The surface covered by the binder was a patch of helices and loops on a helix-turn-helix protein from Sharpea azabuensis, where nonpolar side chains lay among polar and acidic ones. The binder was a nanobody, and both chains are numbered sequentially. Every structure and binding outcome here came from prediction, not measurement.

Target sequence, possibly one domain of the protein: MFYFRSNIVLLMNQNDLSLRGLSREAGISRTSIRNILKLEDFSNVTLGSAIKLSEYFDISLDDLLYRDLGKD

Starting nanobody: QVQLVESGGGPVEAGGSLRLSCAASGRTIFIRQLAWFRQAPGKEREFLSVLRWRKGTTSIADSVKGRFTMSRDPAKITVYLQMNGLKPEDTAVYYCAAPRKVSKGFLTLPEEYDDWGQGTQVTVSS

This is the structural model for those sequences.
């Protein structure tokens, strides 16, 4: 199961981040974040954006994509 | 929220060495930085070192650079503080701490940290 969207939502809530706030802090366009948050098909998510989120939240890309962080 | 448990403190003679451990448990997937602080009687908590968990990179306070080093064991979810050349002024309670929110830079202020261990006493005799 691909958990990328739900994990990003969870991490934004944990860190009191708005879409604009995450864009500023992680260096990712608001459009890229909006696509992550709105789409279940992640074919439009760039590897670069995923890497920046992994680095910002300090969670491995594998965990960020495939681990249900809501169940930890 | 993580639980942090320090160990490895105790009495040591001046010039000696100790290795402190801080084991983390609980919601450890959210660990981002782990830091060592110390507090001597009557003093404020002093930053010693911090480690970014995923990369393992560290920053260390100038006052202990060259004597103290920080490392981690990812399998045990544990960080270490290796303390060499210990002096009586190193006598303090040593704390491990973790923030709950992310940051782009190393966090060096005690108020930036949310989860704290109970501490381990280091006493350096002359």
């Amino acid at each position: 199961m691909f958990y990328f969207r739900s994990n990003i939502v969870l991490l934004m809530n944990q860190n009191d981040l708005s879409l604009r706030g995450l864009s500023r802090e992680a260096g990712i366009s608001r459009t890229s974040i909006r696509n992550i948050l709105k789409l279940e098909d992640f074919s439009n998510v760039t590897l670069g954006s995923a890497i920046k989120l992994s680095e910002y939240f300090d969670i491995s890309l594998d965990d960020l994509l495939y681990r249900d962080l809501g169940k930890d | 929220q993580v639980q942090l448990v320090e160990s490895g403190g105790g009495p040591v003679e001046a010039g000696g060495s100790l290795r402190l451990s801080c084991a983390a448990s609980g919601r450890t997937i959210f660990i981002r930085q782990l830091a060592w602080f110390r507090q001597a009687p009557g003093k404020e908590r002093e930053f010693l070192s911090v480690l970014r968990w995923r990369k393992g990179t560290t920053s260390i306070a100038d006052s202990v650079k060259g004597r103290f080093t920080m490392s981690r064991d990812p399998a045990k979810i544990t960080v270490y503080l290796q303390m060499n050349g210990l002096k009586p002024e190193d006598t303090a309670v040593y704390y491990c701490a973790a923030p709950r929110k992310v940051s782009k830079g190393f966090l060096t202020l005690p108020e930036e940290y949310d989860d704290w261990g109970q501490g381990t006493q280091v006493t350096v005799s002359s």

At the outset, the binder's CDR1 loop lay over the target's nonpolar residues and C-terminal tail, CDR2 met the loop around target Asp58, and CDR3 reached target Asn15, Asp16, Glu25, Tyr56 and Phe57. Each round applied one or more swaps to the running best, initially the starting design.

Round 1 combined R32K in CDR1 with R54N in CDR2. Binder Arg32 had hydrogen-bonded to the backbone of target Phe57 and rested against Asp58, while binder Arg54 touched Asp58 and Ile59 and formed a salt bridge with Asp58. With both swaps introduced, predicted affinity fell, and the variant had no reliable placement on the target. Asparagine cannot form that salt bridge, a possible cause, though the swaps were not separated.

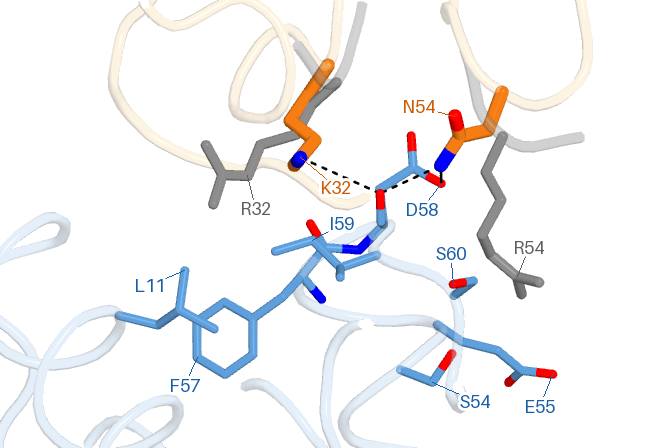
R32K and R54N near target Phe57, Asp58 and Ile59, with old side chains in gray, new ones in orange and target residues in blue. Here and below, any dashes link polar atoms that lie close in one sampled model; only those that persist from model to model count as bonds in the text.

Round 2 made G105E and F106L in CDR3, where neither old residue had lasting contact with the target. The change helped predicted binding, and the variant became the running best. The new residues also stayed clear of the target, so contacts did not explain the gain. One or both may have influenced the shape of the loop.

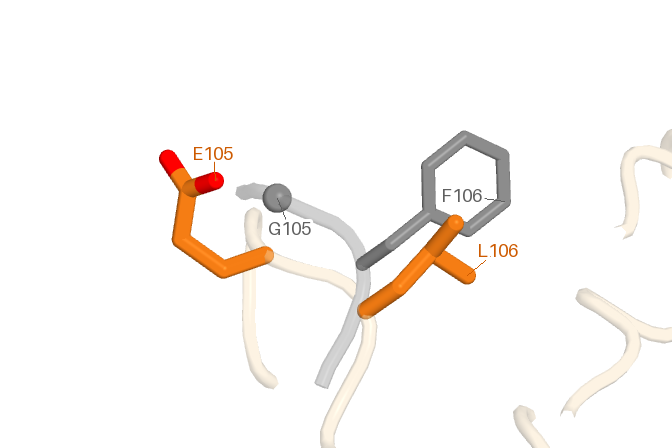
G105E and F106L, with no target residue close enough to be drawn.

Round 3 paired R32K with R54K. Binder Arg32 still bonded to the target's Phe57 backbone, and Arg54 now bonded to the Ile59 backbone, with both lying against Asp58. In the prediction, the variant performed worse than the running best. Lys32 hydrogen-bonded to the Asp58 backbone and Lys54 formed a salt bridge with Asp58. Elsewhere, binder Arg27 gained a bond to the target's Gly70 backbone and Lys101 met Asn15, but Lys104 left Tyr56. Keeping the charges was apparently not enough, perhaps because lysine lacks arginine's broad, flat tip.

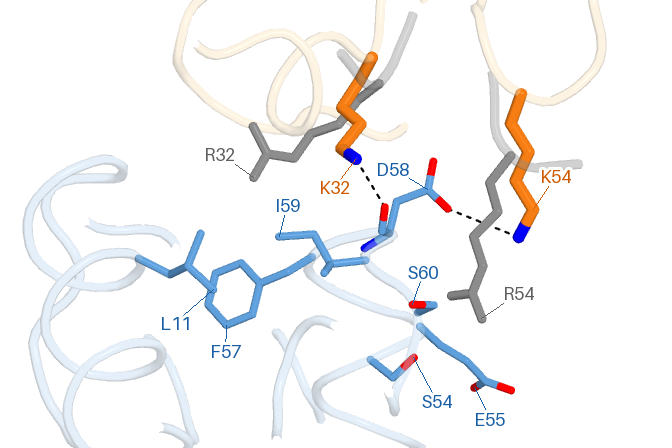
R32K and R54K beside target Phe57, Asp58, Ile59 and Ser60.

Round 4 tried I29Q in CDR1, where the isoleucine had nestled among target Asp63, Arg67, Leu69 and Asp72. Built from the running best, this variant was predicted to be the weaker binder. Gln29 touched only Leu69, hydrogen-bonding to its backbone, and binder Arg27 no longer rested against Asp72. The added bond probably did not make up for the wider fit of the branched, nonpolar side chain.

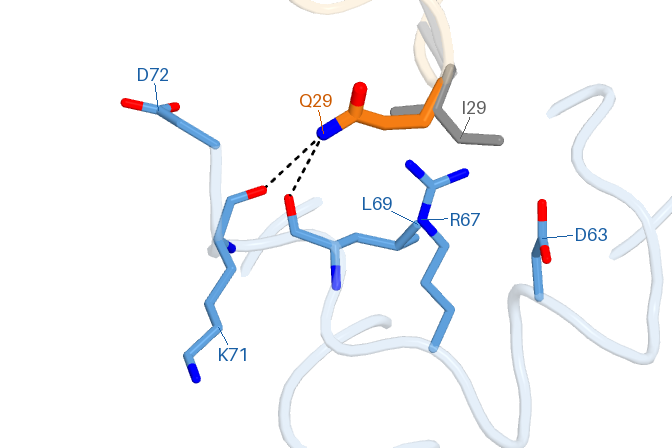
I29Q among target Asp63, Arg67, Leu69 and Asp72.

Round 5 made L34I at a CDR1 position with no consistent target contact. Introducing it was expected to leave binding about intact. Ile34 did not engage the target either, as might be expected of a conservative swap away from the interface, and it was not carried forward.

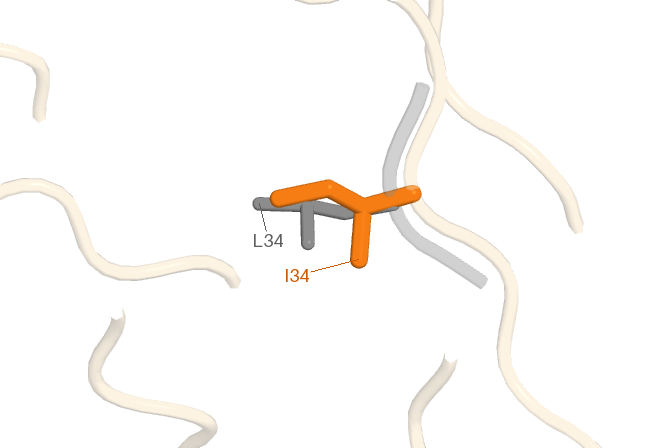
L34I, with no target residue within drawing distance.

Round 6 tested R32N, replacing the arginine that lay against target Asp58 and bonded to the Phe57 backbone. With this swap, computed affinity rose, and the variant became the running best. Asn32 kept the Asp58 contact and gave up the hydrogen bond, while the backbone of binder Arg54 gained one to Asp58. A shorter side chain may have let CDR2 settle more closely against this target loop.

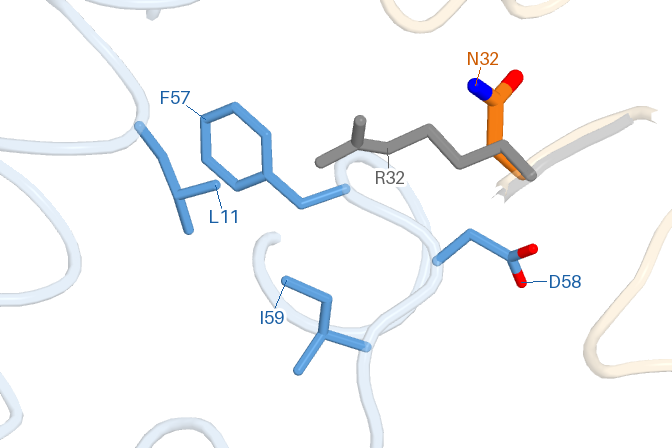
R32N near target Leu11, Phe57, Asp58 and Ile59.

Round 7 brought together F30W, R54K and K104F. In CDR1, Phe30 had sat among target Leu10, Leu11, Gln14, Ile59 and Leu69. Binder Arg54 ran along Asp58, Ile59 and Ser60, and Lys104 in CDR3 touched Tyr56 and held Glu25 by a salt bridge and a bond to its backbone. The change hurt predicted binding severely, leaving no dependable model of the complex. Tryptophan may have been too bulky, and phenylalanine could not pair with Glu25, but no one swap could be blamed.

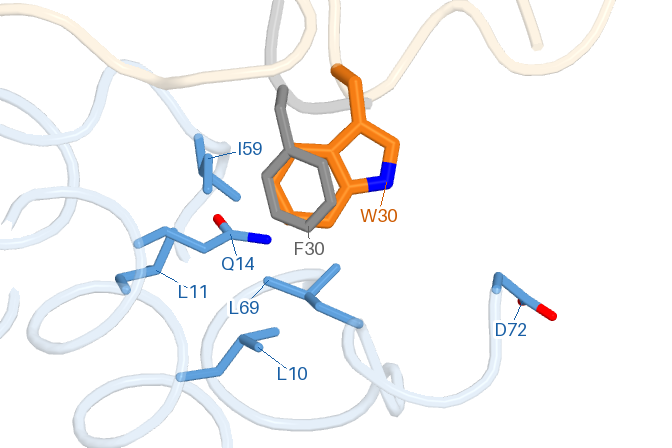
F30W amid target Leu10, Leu11, Gln14, Ile59 and Leu69.

Round 8 changed the same positions with F30T, R54F and K104N, again replacing the binder's ring near target Leu11, its arginine along Asp58 and its lysine at Glu25. This variant was modelled as performing far worse than the running best, and its position on the target was uncertain. It had lost a large nonpolar surface and both positive charges, any of which might have mattered.

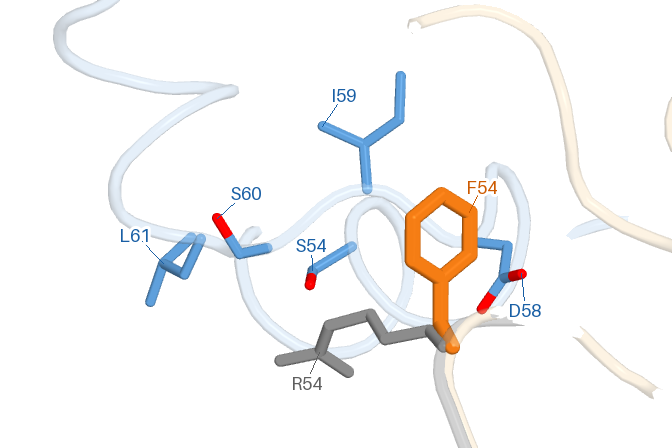
R54F beside target Asp58, Ile59 and Ser60, with the variant laid onto the earlier design's pose.

Round 9 reworked CDR1 with R27Y, I29L and F30W. Binder Arg27 had only grazed target Gln14 and Asp72, Ile29 had met Arg67, Leu69 and Asp72, and Phe30 had occupied the nonpolar patch. The variant was predicted to be much the weaker binder, with no settled binding orientation. It shared F30W with round 7, which fitted the idea of crowding there without establishing it.

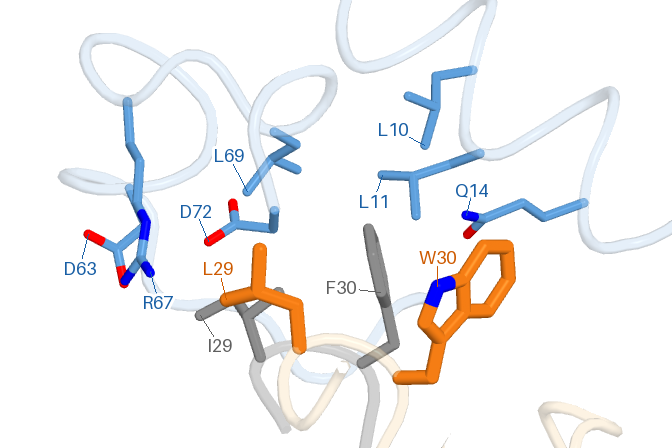
F30W and I29L near target Leu10, Leu11, Arg67 and Leu69, with the variant superimposed on the earlier design's pose.

Round 10 combined I29V, F30I and V102N. Binder Ile29 and Phe30 had flanked target Leu69, while Val102 in CDR3 lay against Tyr56 and Phe57 and bonded through its backbone to Asn15. Introducing these swaps was expected to lower binding sharply, and no trustworthy pose emerged. Smaller side chains in CDR1 and a polar one facing the target's aromatic rings could each have weakened nonpolar contact.

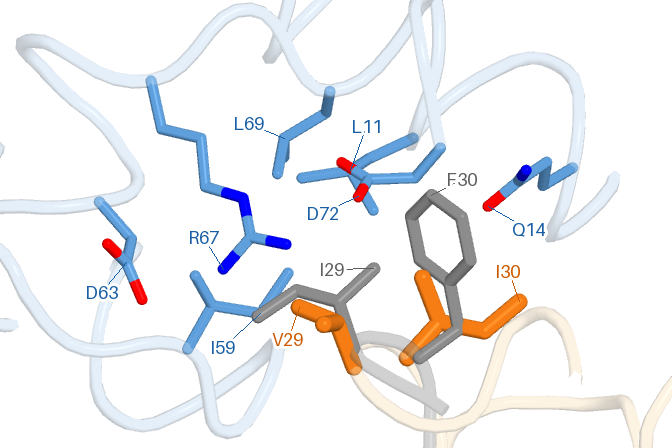
F30I and I29V near target Leu11, Ile59, Arg67 and Leu69, with the variant placed on the earlier design's pose.

Round 11 made K101Y in CDR3, where the lysine had formed a salt bridge with target Asp16. With tyrosine introduced, predicted affinity fell steeply, and the binder could not be placed with confidence. As the only swap, it suggested that this charge pair was an important anchor, although the bulk of the ring may also have interfered.

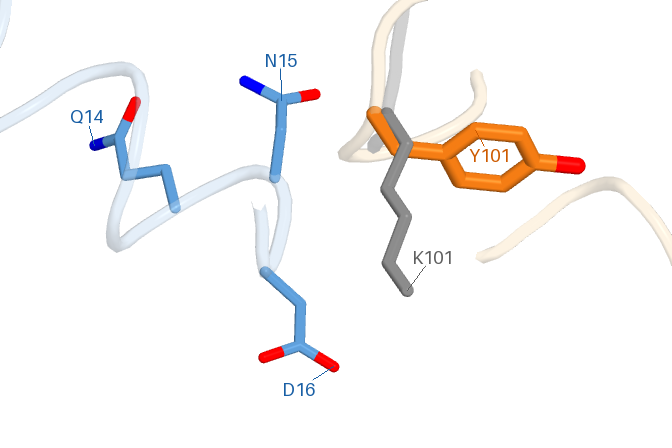
K101Y next to target Gln14, Asn15 and Asp16.

Round 12 tried L109S, at a CDR3 leucine that had no regular contact with the target. The change was about neutral for predicted binding and was not kept. Ser109 also stayed off the target, and binder Lys101 lay more closely against target Asp16. The position seemed to tolerate either a nonpolar or a small polar residue.

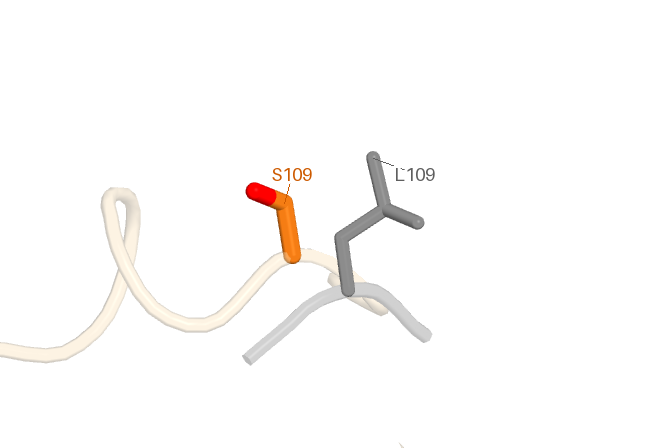
L109S, with no target residue near enough to appear.

Round 13 tested F30L, replacing the ring enclosed by target Leu10, Leu11, Gln14, Ile59 and Leu69. The variant's predicted performance was far worse than that of the running best. Leu30 only brushed Leu11, Gln14 and Ile59 and no longer reached Leu10 or Leu69, though binder Lys101 drew against target Asp16. Being nonpolar was apparently insufficient, since the patch seemed to need the reach and flat face of phenylalanine.

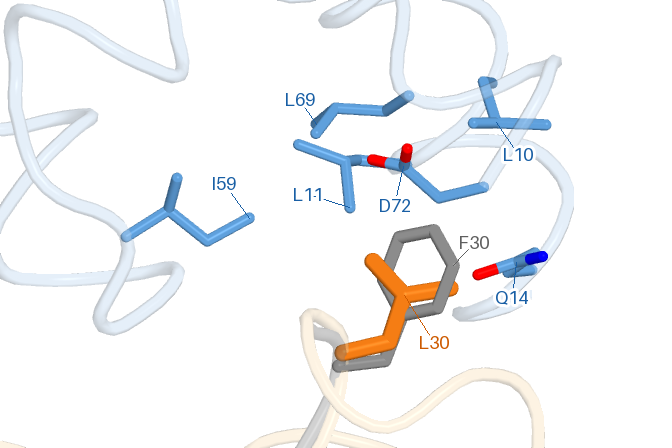
F30L among target Leu10, Leu11, Gln14, Ile59 and Leu69.

Round 14 joined F30L to N32E. Binder Phe30 had filled that same patch, and Asn32 had rested on target Asp58. This variant was computed to be the weaker binder by a wide margin, and it lacked a credible pose. F30L alone had been enough for a large drop, so any repulsion between Glu32 and Asp58 remained a conjecture.

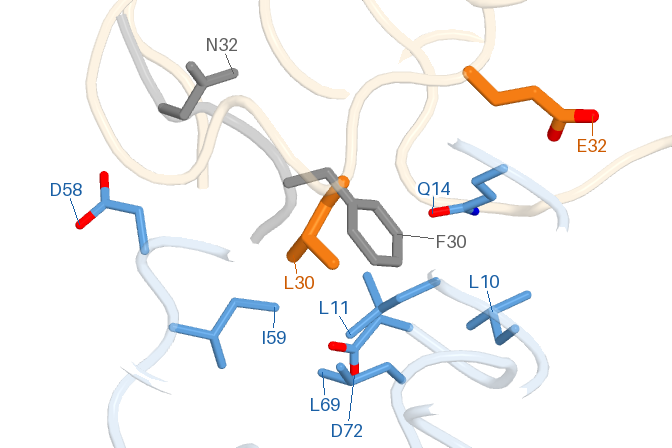
F30L and N32E near target Leu11, Asp58, Ile59 and Leu69.

Round 15 made I31L, R54P and K101V. Binder Ile31 in CDR1 had lightly touched target Asp58, Arg54 had bonded to Asp58 through its backbone while lying along Ile59 and Ser60, and Lys101 had paired with Asp16. Introducing the set was predicted to lower binding greatly, and the arrangement of the complex was unresolved. Proline cannot donate a backbone hydrogen bond and valine cannot form a salt bridge, so either or both might have been responsible.

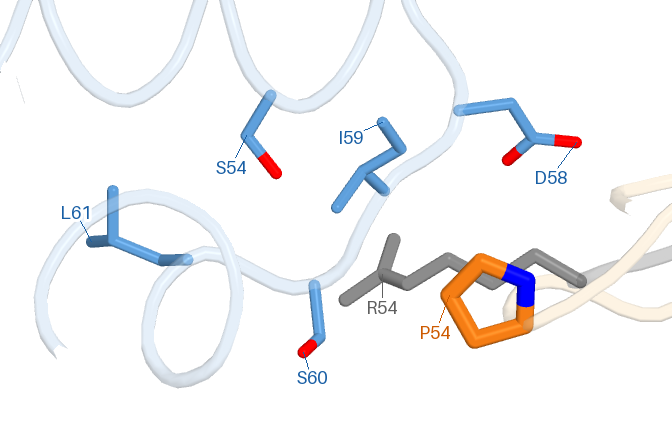
R54P beside target Asp58, Ile59 and Ser60.

Round 16 took F30I alone, at the ring lying between the target's leucines and Ile59. With isoleucine there, modelled affinity dropped sharply and no reliable pose remained. Like leucine, it probably filled the patch too poorly, and this swap could by itself have accounted for the result of round 10.

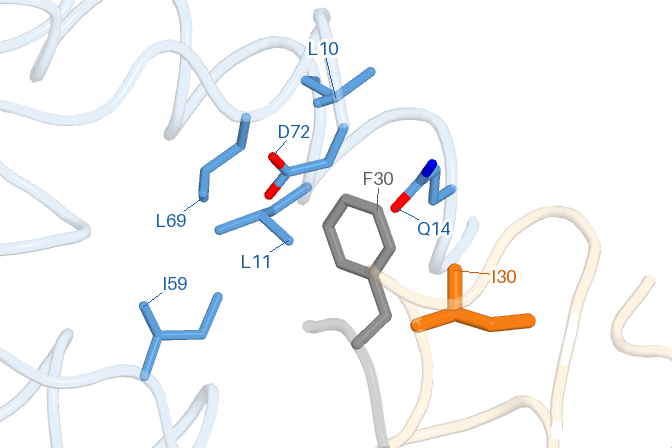
F30I amid target Leu10, Leu11, Gln14, Ile59 and Leu69.

Round 17 paired R27Y with N32T. Binder Arg27 had made only glancing contact with target Gln14 and Asp72, and Asn32 had touched Asp58. The change hurt predicted binding badly, and the binder's placement became uncertain. Such modest contacts did not readily explain the loss. Removing a positive charge near Asp72 or adding a branched side chain beside Asp58 may have contributed.

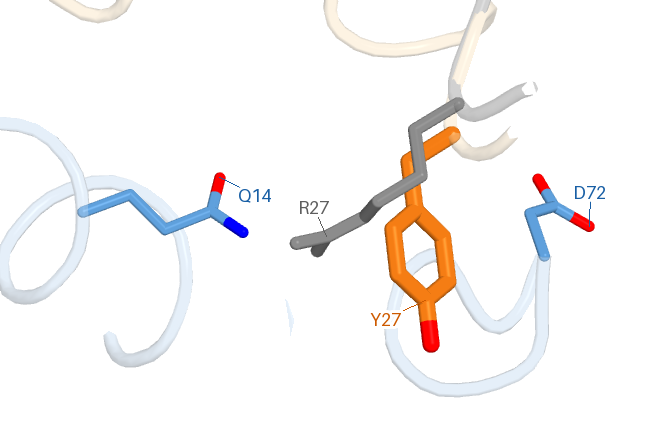
R27Y near target Gln14 and Asp72.

Round 18 tested R54L, replacing the arginine that stretched along target Asp58, Ile59 and Ser60. In the model, the variant performed far worse than the running best. Leu54 kept the backbone hydrogen bond and the contact with Asp58 but lost Ile59 and Ser60, and binder Ile29 came away from target Leu69. The backbone bond survived, so the loss probably reflected arginine's length, its positive charge near an acidic residue, or both.

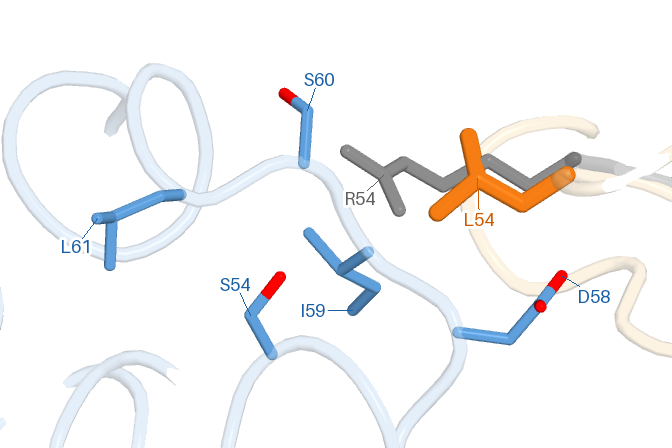
R54L alongside target Asp58, Ile59 and Ser60.

Round 19 combined N32S, L34I and L109S. Binder Asn32 had rested against target Asp58, and neither leucine had held a steady contact. The variant was predicted to be the stronger binder and became the running best. Ser32 still touched Asp58, while Ile34 and Ser109 stayed off the target. Those two swaps had each been about neutral earlier, which pointed toward the smaller residue at position 32, but N32S was never tested alone and a joint effect remained possible.

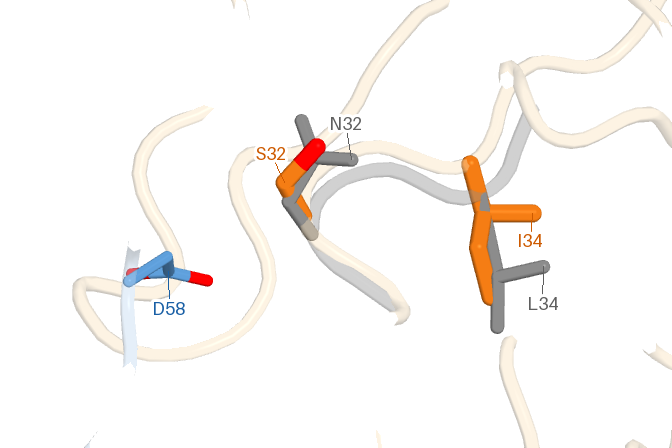
N32S and L34I, with target Asp58 drawn.

That variant was the best overall, carrying R32S, L34I, G105E, F106L and L109S relative to the start. Its predicted binding was far better than the starting design's, although the modelled interface was only moderately confident.

Final nanobody: QVQLVESGGGPVEAGGSLRLSCAASGRTIFISQIAWFRQAPGKEREFLSVLRWRKGTTSIADSVKGRFTMSRDPAKITVYLQMNGLKPEDTAVYYCAAPRKVSKELLTSPEEYDDWGQGTQVTVSS

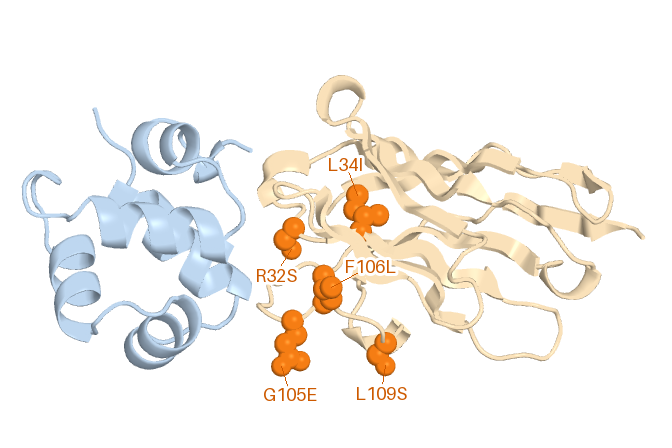
The whole final complex, with the target in pale blue, the binder in pale orange and the side chains that differ from the start as orange spheres.

Against this target, the predictions favored an interface carried by binder Phe30, Arg54 and Lys101. Position 30 called for phenylalanine against target Leu10, Leu11, Gln14, Ile59 and Leu69. Position 54 called for the long, positive side chain of arginine along Asp58, Ile59 and Ser60, and position 101 for a lysine paired with Asp16. Nearby, position 29 did better with isoleucine than glutamine against the target's tail, and position 32 suited a small polar residue beside Asp58.

Binder Arg27 at target Asp72, Val102 at Asn15, Tyr56 and Phe57, and Lys104 at Glu25 and Tyr56 completed the interface. They were changed only alongside other residues, so the case for keeping them was less direct. Glu105 with Leu106 was favored as a pair despite making no steady target contact. The clearest things to avoid, by these predictions, were smaller aliphatic residues at position 30, leucine at 54 and tyrosine at 101. Every variant with tryptophan at 30, tyrosine at 27 or lysine at 54 was also disfavored, though none of those swaps was isolated.